# Substitutions in a minibinder against a Bacillota DUF4274 protein

The surface this binder covered, on a DUF4274 domain-containing protein from Bacillota, was built from helices and loops, with a tryptophan and a leucine flanked by acidic side chains.

Here is the target: MVYNDLRSKLNEYNWDDGFEIPKQILAAPSCDLALALEIFYLSDGYAFLDDSTKTTDLKEWGKFIAVLYDDILNDKFPKTSTAFEIPLSQVQKYKLQKKGISKNFLTDL

And here is the starting minibinder, 82 residues long: SEELRKEARELVERLIEDLEELKKAGKLTVKNVEEVVRRYKPELKKYVPYIDFAEFVDELRKRGLRGLAALTAAYVDKVGRQ

Backbone model:
């Protein structure tokens, strides 16, 4: 599945339908770091970075987000020329940086 | 002022209700959320300075709209500042 097909799949995904479609996108060979970060932030990944205990009340969501977090942290997604602006304010980025959050989540691509 | 903050909360409530209708219809997609938000541009231009965005995101989470909560809040802010 080529990158543009993954993009279309994400844009049409109903975010109330569980996480099978995001998991399929993330498993595709053409899924790059920019797309993985976009999915992470669309999935409320900021809440996980801010306080990972907030995910315990949403077991399916929390399991998905923790796995995606680990995959991004461990550089499992290739960097490409695809741009992505981290959807956080400079204050939010600074706060997370001071808490030790990896630059993998804070640096615009 | 408190009156503008109250009006902003009422606007946010209407916006959340429209997003809940998308959820019920199985259409809670990035495209559809952005279209809903764009419909509110005239009102958002007036009220965005009075929206408590932390409260807005928390309310989205509580009402089952955690998927896309951060995008929705960021897009509301962006549209209101255009």
């Amino acid at each position: 599945m080529v990158y543009n097909d993954l993009r279309s799949k994400l844009n049409e995904y109903n975010w109330d339908d569980g996480f099978e479609i995001p998991k399929q996108i993330l498993a595709a060979p053409s899924c790059d770091l920019a797309l993985a970060l976009e999915i992470f932030y669309l999935s409320d990944g900021y809440a996980f970075l801010d306080d990972s205990t907030k995910t315990t009340d949403l077991k399916e969501w929390g399991k998905f987000i923790a796995v995606l977090y680990d995959d991004i942290l461990n550089d499992k997604f290739p960097k490409t020329s695809t741009a992505f602006e981290i959807p956080l304010s400079q204050v939010q980025k600074y706060k997370l940086q001071k808490k030790g959050i990896s630059k993998n989540f804070l640096t615009d691509l | 002022s408190e009156e503008l903050r109250k009006e902003a909360r009422e606007l946010v409530e209407r916006l959340i209700e429209d997003l809940e209708e998308l959820k019920k219809a199985g259409k809670l997609t990035v495209k559809n959320v952005e279209e809903v938000v764009r419909r509110y541009k005239p009102e958002l231009k007036k009220y965005v300075p009075y929206i408590d965005f932390a409260e807005f995101v928390d309310e989205l989470r509580k009402r089952g709209l955690r998927g896309l909560a951060a995008l929705t809040a960021a897009y509301v802010d962006k549209v209101g500042r255009q």

Every structure and every effect on binding you will meet is a model's prediction, presumably a sensible guess but never a measurement.

At the start, binder Leu28 and Leu68 lay against target Trp15, while binder Val30, Leu68 and Leu71 covered target Leu42. Binder Lys23 formed a salt bridge with target Asp16, as binder Arg61 and Arg66 did with target Asp44. Each design was built on the best so far, which we will call the baseline.

## p.Arg66Lys

We begin with p.Arg66Lys, which was predicted to diminish binding. From a binder loop, arginine had paired with target Asp44 and rested against target Trp61. Lysine keeps the charge without the flat guanidinium group, but this design could not be placed reliably, so the cause remained open.

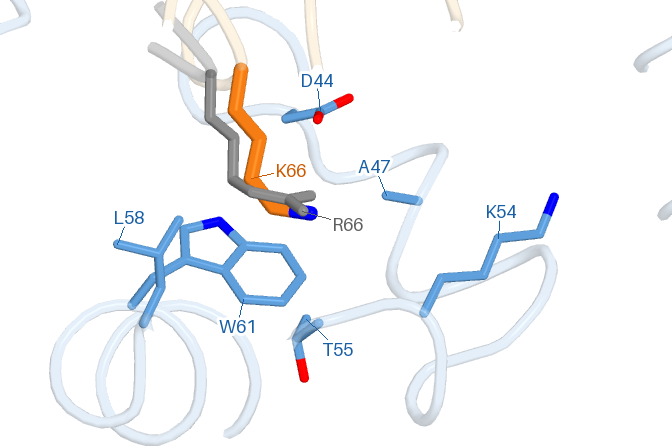
Binder p.Arg66Lys, old side chain gray and new orange, with target residues including Asp44 and Trp61 in blue. Only one of the repeated predictions is pictured each time, with dashes for its possible hydrogen bonds; a bond that most other predictions lack is treated as absent in the text.

## p.Leu28Ala

The substitution p.Leu28Ala came out behind in the prediction. This loop leucine had covered target Trp15 while its backbone hydrogen-bonded to target Asn14 and Trp15. The alanine complex was too uncertain to read, though a methyl group would presumably cover little of that ring.

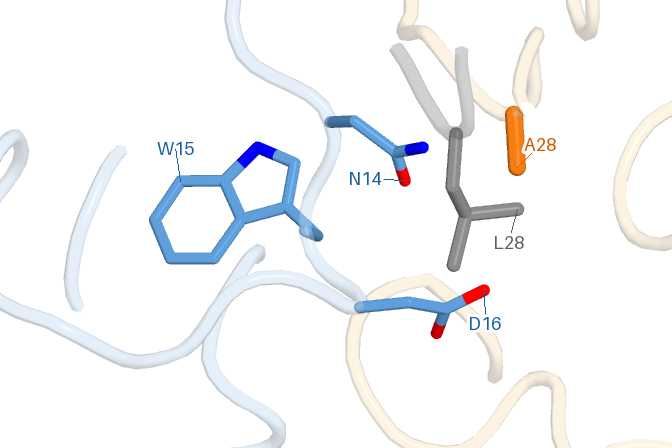
Binder p.Leu28Ala beside target Asn14, Trp15 and Asp16.

## p.Gly67Asn

With p.Gly67Asn, predicted binding was greatly improved. The loop glycine had only grazed target Trp15 and Leu42. Asparagine hydrogen-bonded to the backbone of target Trp15 and settled against that residue and target Phe19, apparently filling unused space with a suitable polar group. Binder Arg61 also lost a like-charge encounter with target Lys54, although that later returned. Asn67 entered the baseline.

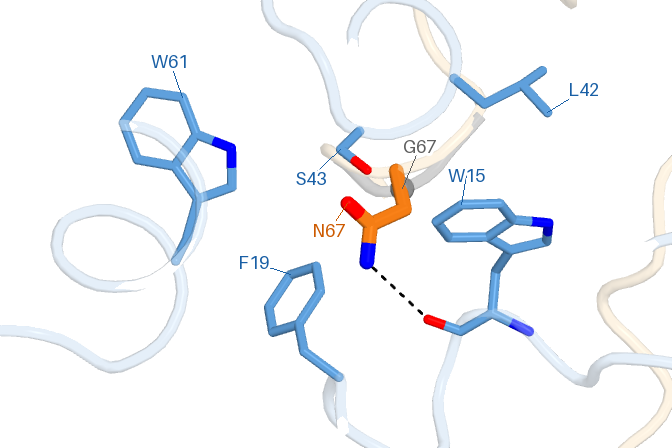
Binder p.Gly67Asn among target residues including Trp15, Phe19 and Leu42.

## p.Lys23Ile + p.Arg61Ala + p.Leu68Met

Together, p.Lys23Ile + p.Arg61Ala + p.Leu68Met came out far behind in the prediction. They removed the side chains bridging to target Asp16 and, from position 61, Asp44, and reshaped the one touching target Trp15 and Leu42. No dependable complex emerged, and this design alone could not apportion the blame.

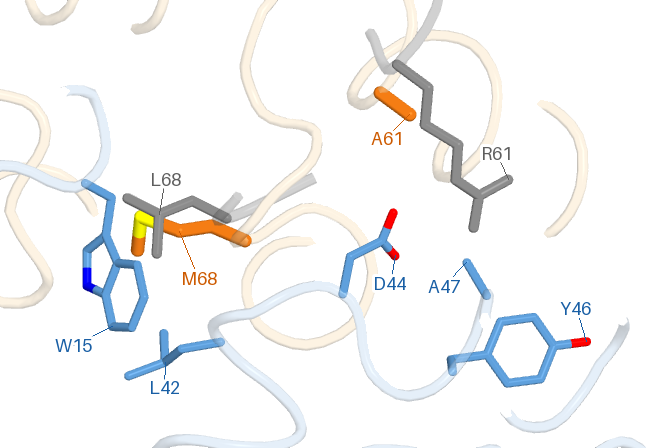
Binder p.Arg61Ala and p.Leu68Met with target residues including Trp15, Leu42 and Asp44.

## p.Leu68Met

By itself, p.Leu68Met was predicted to diminish binding sharply. Leucine had sat against target Trp15 and Leu42, its backbone bonded to that of Leu42. Methionine left the binder's placement uncertain. Since both side chains are hydrophobic, we may infer that leucine's compact, branched shape mattered.

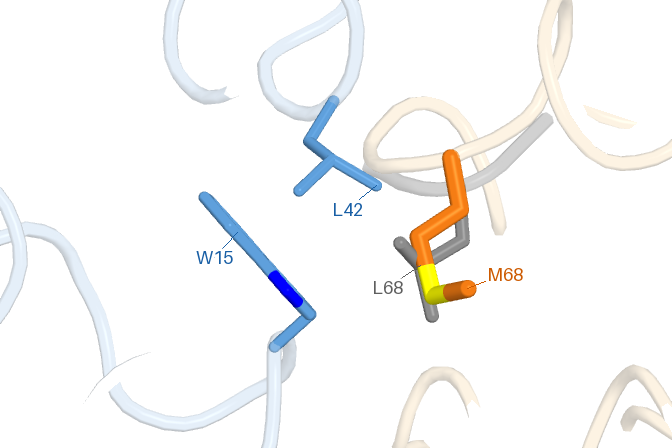
Binder p.Leu68Met with target Trp15 and Leu42.

## p.Leu28Tyr + p.Thr29Ser + p.Glu34Lys

The combination p.Leu28Tyr + p.Thr29Ser + p.Glu34Lys was predicted to boost binding greatly. Tyrosine kept leucine's backbone bonds and offered target Trp15 an aromatic neighbour. Serine rested on target Glu12, which threonine had merely brushed, while position 34 had no consistent contact before or after.

Nearby, binder Val30 and Lys31 gained backbone hydrogen bonds to target Asn11, suggesting that the whole segment sat more snugly. We cannot credit one substitution from this comparison, and all three joined Asn67 in the baseline.

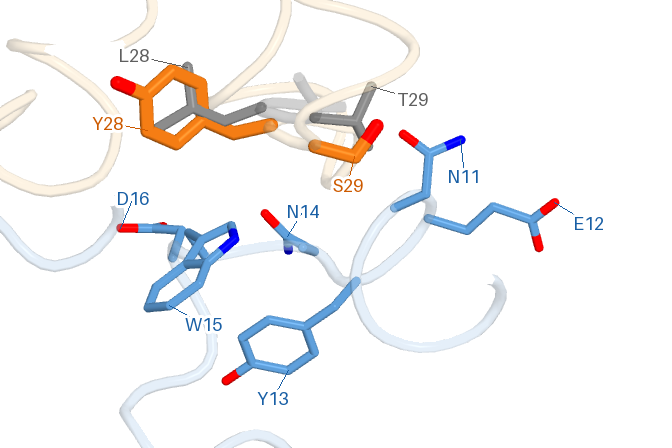
Binder p.Leu28Tyr and p.Thr29Ser along target Asn11 through Asp16.

## p.Tyr28Leu + p.Arg66Lys + p.Leu68Met

Predicted binding was greatly reduced by p.Tyr28Leu + p.Arg66Lys + p.Leu68Met. Binder Leu28 kept the backbone bonds but no longer covered target Trp15. Lysine lost the salt bridge to target Asp44 and the contacts with target Leu58 and Trp61. Methionine retained leucine's partners, yet binder Asn67 left target Phe19. These losses probably outweighed new contacts from the binder's fourth helix to target Pro87.

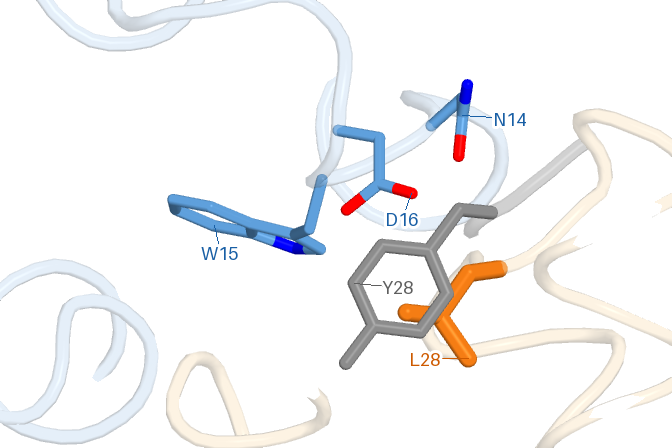
Binder p.Tyr28Leu beside target Asn14, Trp15 and Asp16.

## p.Val57Met

With p.Val57Met, predicted binding was essentially unchanged. Valine, in the binder's third helix, had no lasting contact, and methionine only skimmed target Asp44, seemingly too little to matter. The baseline kept valine.

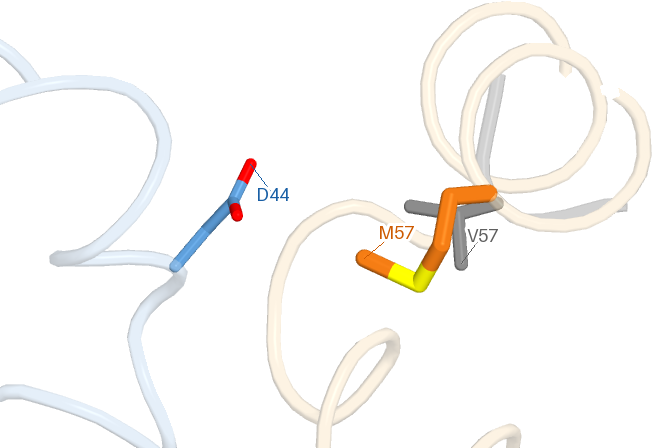
Binder p.Val57Met near target Asp44.

## p.Ser29Ala

The design carrying p.Ser29Ala came out behind in the prediction. Alanine still touched target Glu12, but binder Lys31 shifted its packing from target Asn11 to Glu12. Perhaps serine's hydroxyl helped position the start of the binder's second helix.

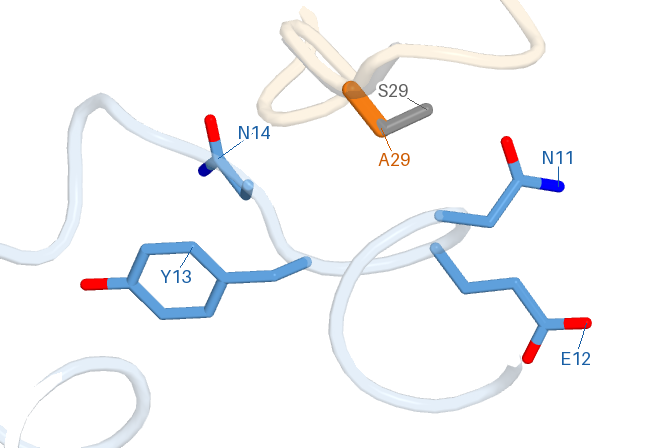
Binder p.Ser29Ala alongside target Asn11 through Asn14.

## p.Lys23His

Next, p.Lys23His reduced predicted binding. In the binder's first helix, lysine's salt bridge with target Asp16 gave way to a hydrogen bond, and binder Tyr28 also came against that aspartate. Histidine is mostly uncharged at neutral pH, which likely made it a poorer partner for a carboxylate.

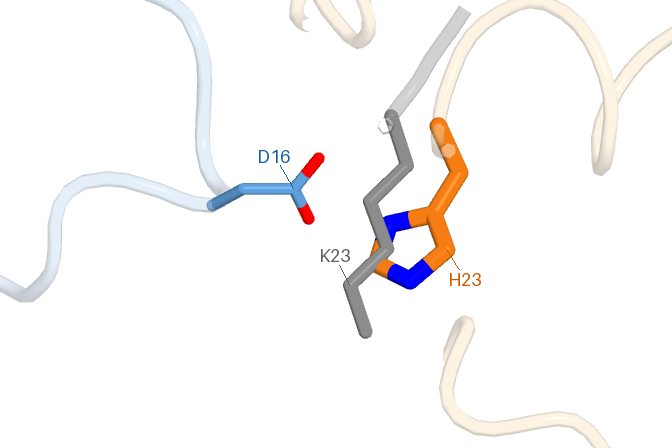
Binder p.Lys23His with target Asp16.

## p.Val57Met + p.Glu59Lys + p.Ala70Thr

The trio p.Val57Met + p.Glu59Lys + p.Ala70Thr came out about level in the prediction. Methionine brushed target Asp44, and position 59 still had no regular partner. Threonine reached target Pro87, where alanine had only grazed target Tyr41. These looked like peripheral changes, and none was carried forward.

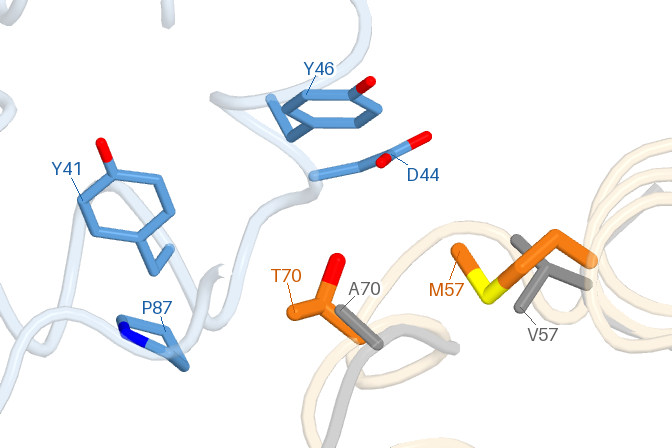
Binder p.Val57Met and p.Ala70Thr with target Tyr41, Asp44, Tyr46 and Pro87.

## p.Arg66Lys + p.Leu68Met + p.Leu71Met

The set p.Arg66Lys + p.Leu68Met + p.Leu71Met was predicted to diminish binding. Lysine held the bridge to target Asp44 but lost target Leu58 and Trp61. Binder Met68 kept leucine's contacts, while binder Asn67 again parted from target Phe19. Binder Met71 spread beyond target Leu42 to Glu38, Tyr41 and Pro87, but this broader reach apparently did not compensate.

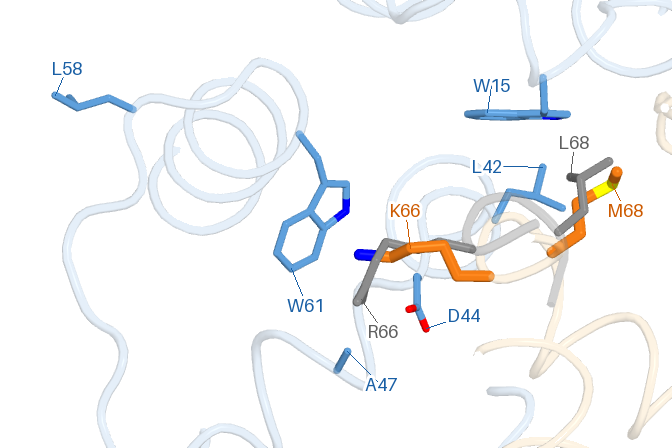
Binder p.Arg66Lys and p.Leu68Met with target residues including Trp15, Leu42, Asp44 and Trp61.

## p.Ser29Asn

With p.Ser29Asn, the design fell far behind in the prediction. Asparagine kept serine's contact with target Glu12, hydrogen-bonded to its backbone and reached target Tyr13, gains that do not explain the result. Notice, though, that binder Lys31 stopped leaning on target Asn11, just as with alanine. The fit of the neighbouring segment may have counted for more than an added bond.

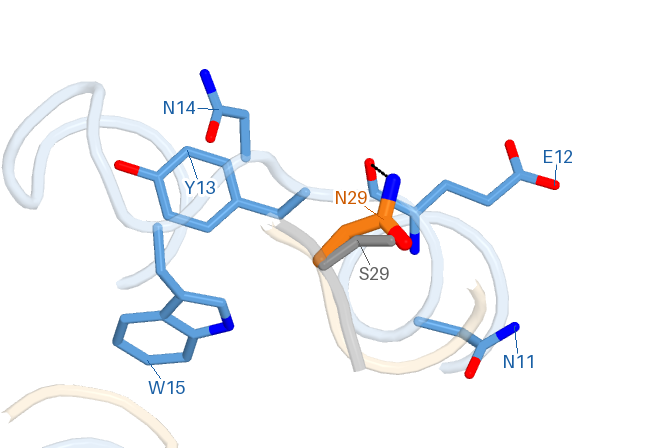
Binder p.Ser29Asn alongside target Asn11 through Trp15.

## p.Arg61Met

Predicted binding dropped steeply with p.Arg61Met. Arginine, in the third helix, had bridged to target Asp44 despite the nearby positive charge of target Lys54, whereas methionine hardly reached the aspartate. Binder Arg66 also lost its hold on target Asp44 and Trp61. The aspartate instead bonded to the backbone of binder Asn67, Ala69 and Ala70, seemingly a poor exchange for its arginine partners.

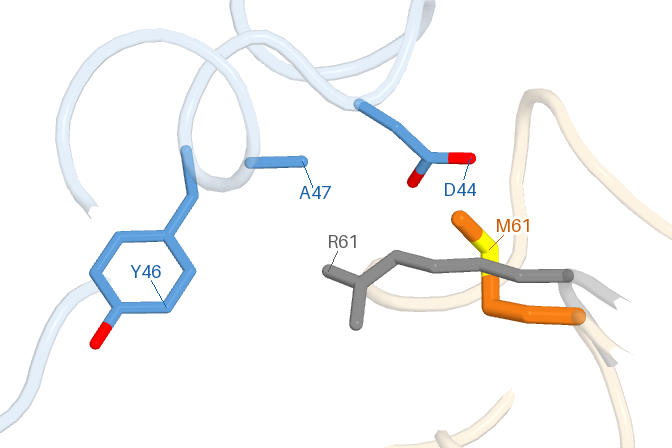
Binder p.Arg61Met near target Asp44, Tyr46 and Ala47.

## p.Lys27Glu

The substitution p.Lys27Glu left predicted binding about the same. Either loop residue made only glancing contact with target Asn14, which probably explains why reversing the charge mattered so little. Lysine stayed in the baseline.

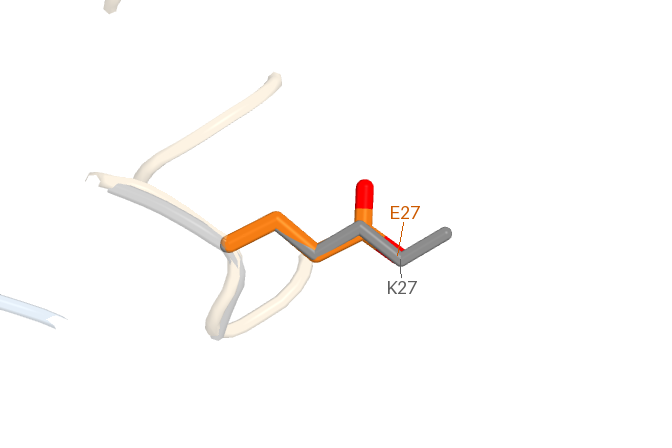
Binder p.Lys27Glu, with no target residue near enough to be drawn.

## p.Tyr28Ala

For p.Tyr28Ala, predicted binding was greatly reduced. Tyrosine had covered target Trp15 and made backbone bonds to target Asn14 and Trp15; with alanine, no trustworthy arrangement emerged. Alanine can offer the same backbone groups, so the missing side-chain bulk is the likely cause.

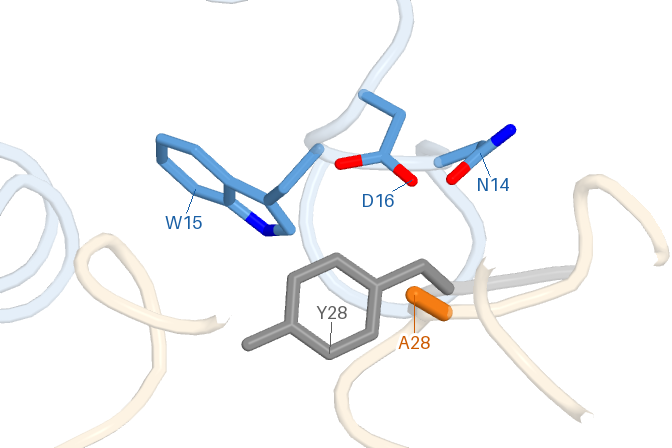
Binder p.Tyr28Ala beside target Asn14, Trp15 and Asp16.

## p.Val57Met + p.Arg66Lys + p.Thr72Val

The design with p.Val57Met + p.Arg66Lys + p.Thr72Val roughly matched the baseline in the prediction and was not adopted. Methionine skimmed target Asp44, and position 72 made no persistent contact either way. This time lysine preserved arginine's contacts with target Asp44, Leu58 and Trp61, salt bridge included. That may be why it was tolerated, though the contacts do not reveal why it fitted here.

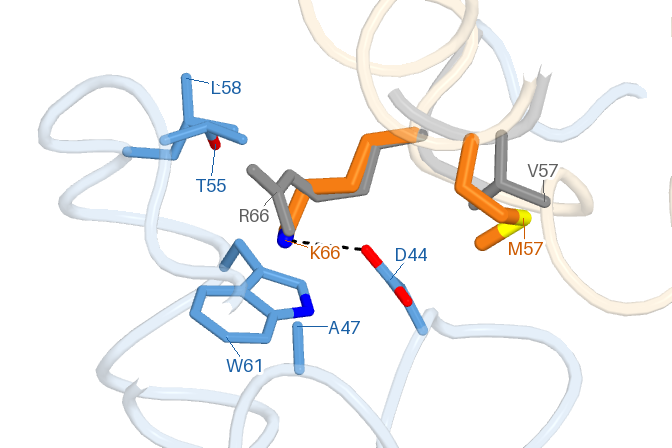
Binder p.Val57Met and p.Arg66Lys with target residues including Asp44, Leu58 and Trp61.

## p.Lys23Arg + p.Tyr28Leu + p.Ala70Leu

Combining p.Lys23Arg + p.Tyr28Leu + p.Ala70Leu reduced predicted binding. Arginine maintained the bridge to target Asp16, and binder Leu70 reached target Pro87. However, binder Leu28 lost tyrosine's packing against target Trp15, and binder Arg66 slipped off target Trp61. Poorer coverage of the tryptophans is a plausible reason, although no substitution was isolated.

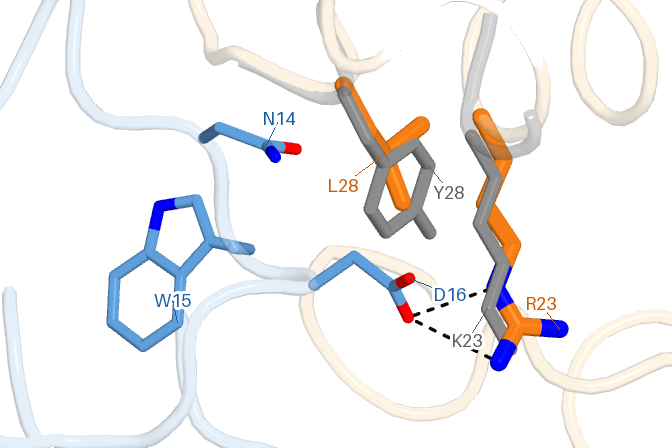
Binder p.Lys23Arg and p.Tyr28Leu with target Asn14, Trp15 and Asp16.

## p.Leu68Asp

The substitution p.Leu68Asp was predicted to diminish binding severely. Leucine had nestled against target Trp15 and Leu42, and the aspartate design could not be positioned with any certainty. Burying a carboxylate against those nonpolar side chains would presumably cost it its water and offer little in return.

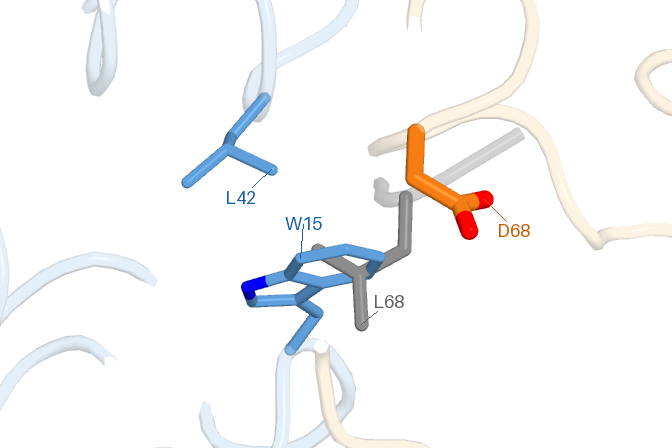
Binder p.Leu68Asp with target Trp15 and Leu42.

## p.Leu28Tyr + p.Thr29Ser + p.Glu34Lys + p.Gly67Asn

The best design overall carried these four substitutions. It came out far ahead of the start in the prediction, with a confidently modelled interface.

Here is its sequence: SEELRKEARELVERLIEDLEELKKAGKYSVKNVKEVVRRYKPELKKYVPYIDFAEFVDELRKRGLRNLAALTAAYVDKVGRQ

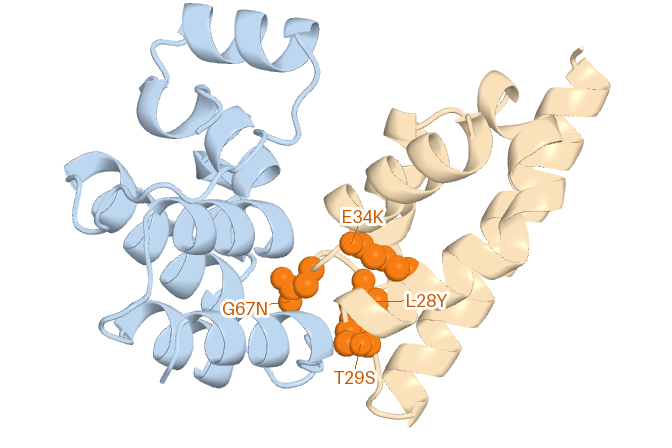
The whole final complex, target pale blue and binder pale orange, with side chains that differ from the start as orange spheres.

So what does this target want from a binder? Around target Trp15 and Leu42, the predictions favored close nonpolar cover: a large aromatic side chain at binder position 28 and leucine at 68, supported by binder Val30 and Leu71. They also favored asparagine at binder position 67, reaching the backbone of target Trp15 and touching target Phe19, the one gain traced to a single substitution. At binder position 29 they preferred small, polar serine, with binder Val30 and Lys31 backbone-bonded to target Asn11.

Opposite the target's aspartates, the predictions favored positive charge: binder Lys23 for target Asp16, and binder Arg61 and Arg66 for target Asp44, with Arg66 also lying against target Leu58 and Trp61. Lysine at 66 kept pace only in the design that preserved all those contacts.

On the binder, the predictions argued against alanine at 28, alanine or asparagine at 29, methionine or aspartate at 68, and giving up the charge at 23 or 61. The changes tried at 27 and 57 made little difference, and no design that reached toward target Pro87 came out ahead.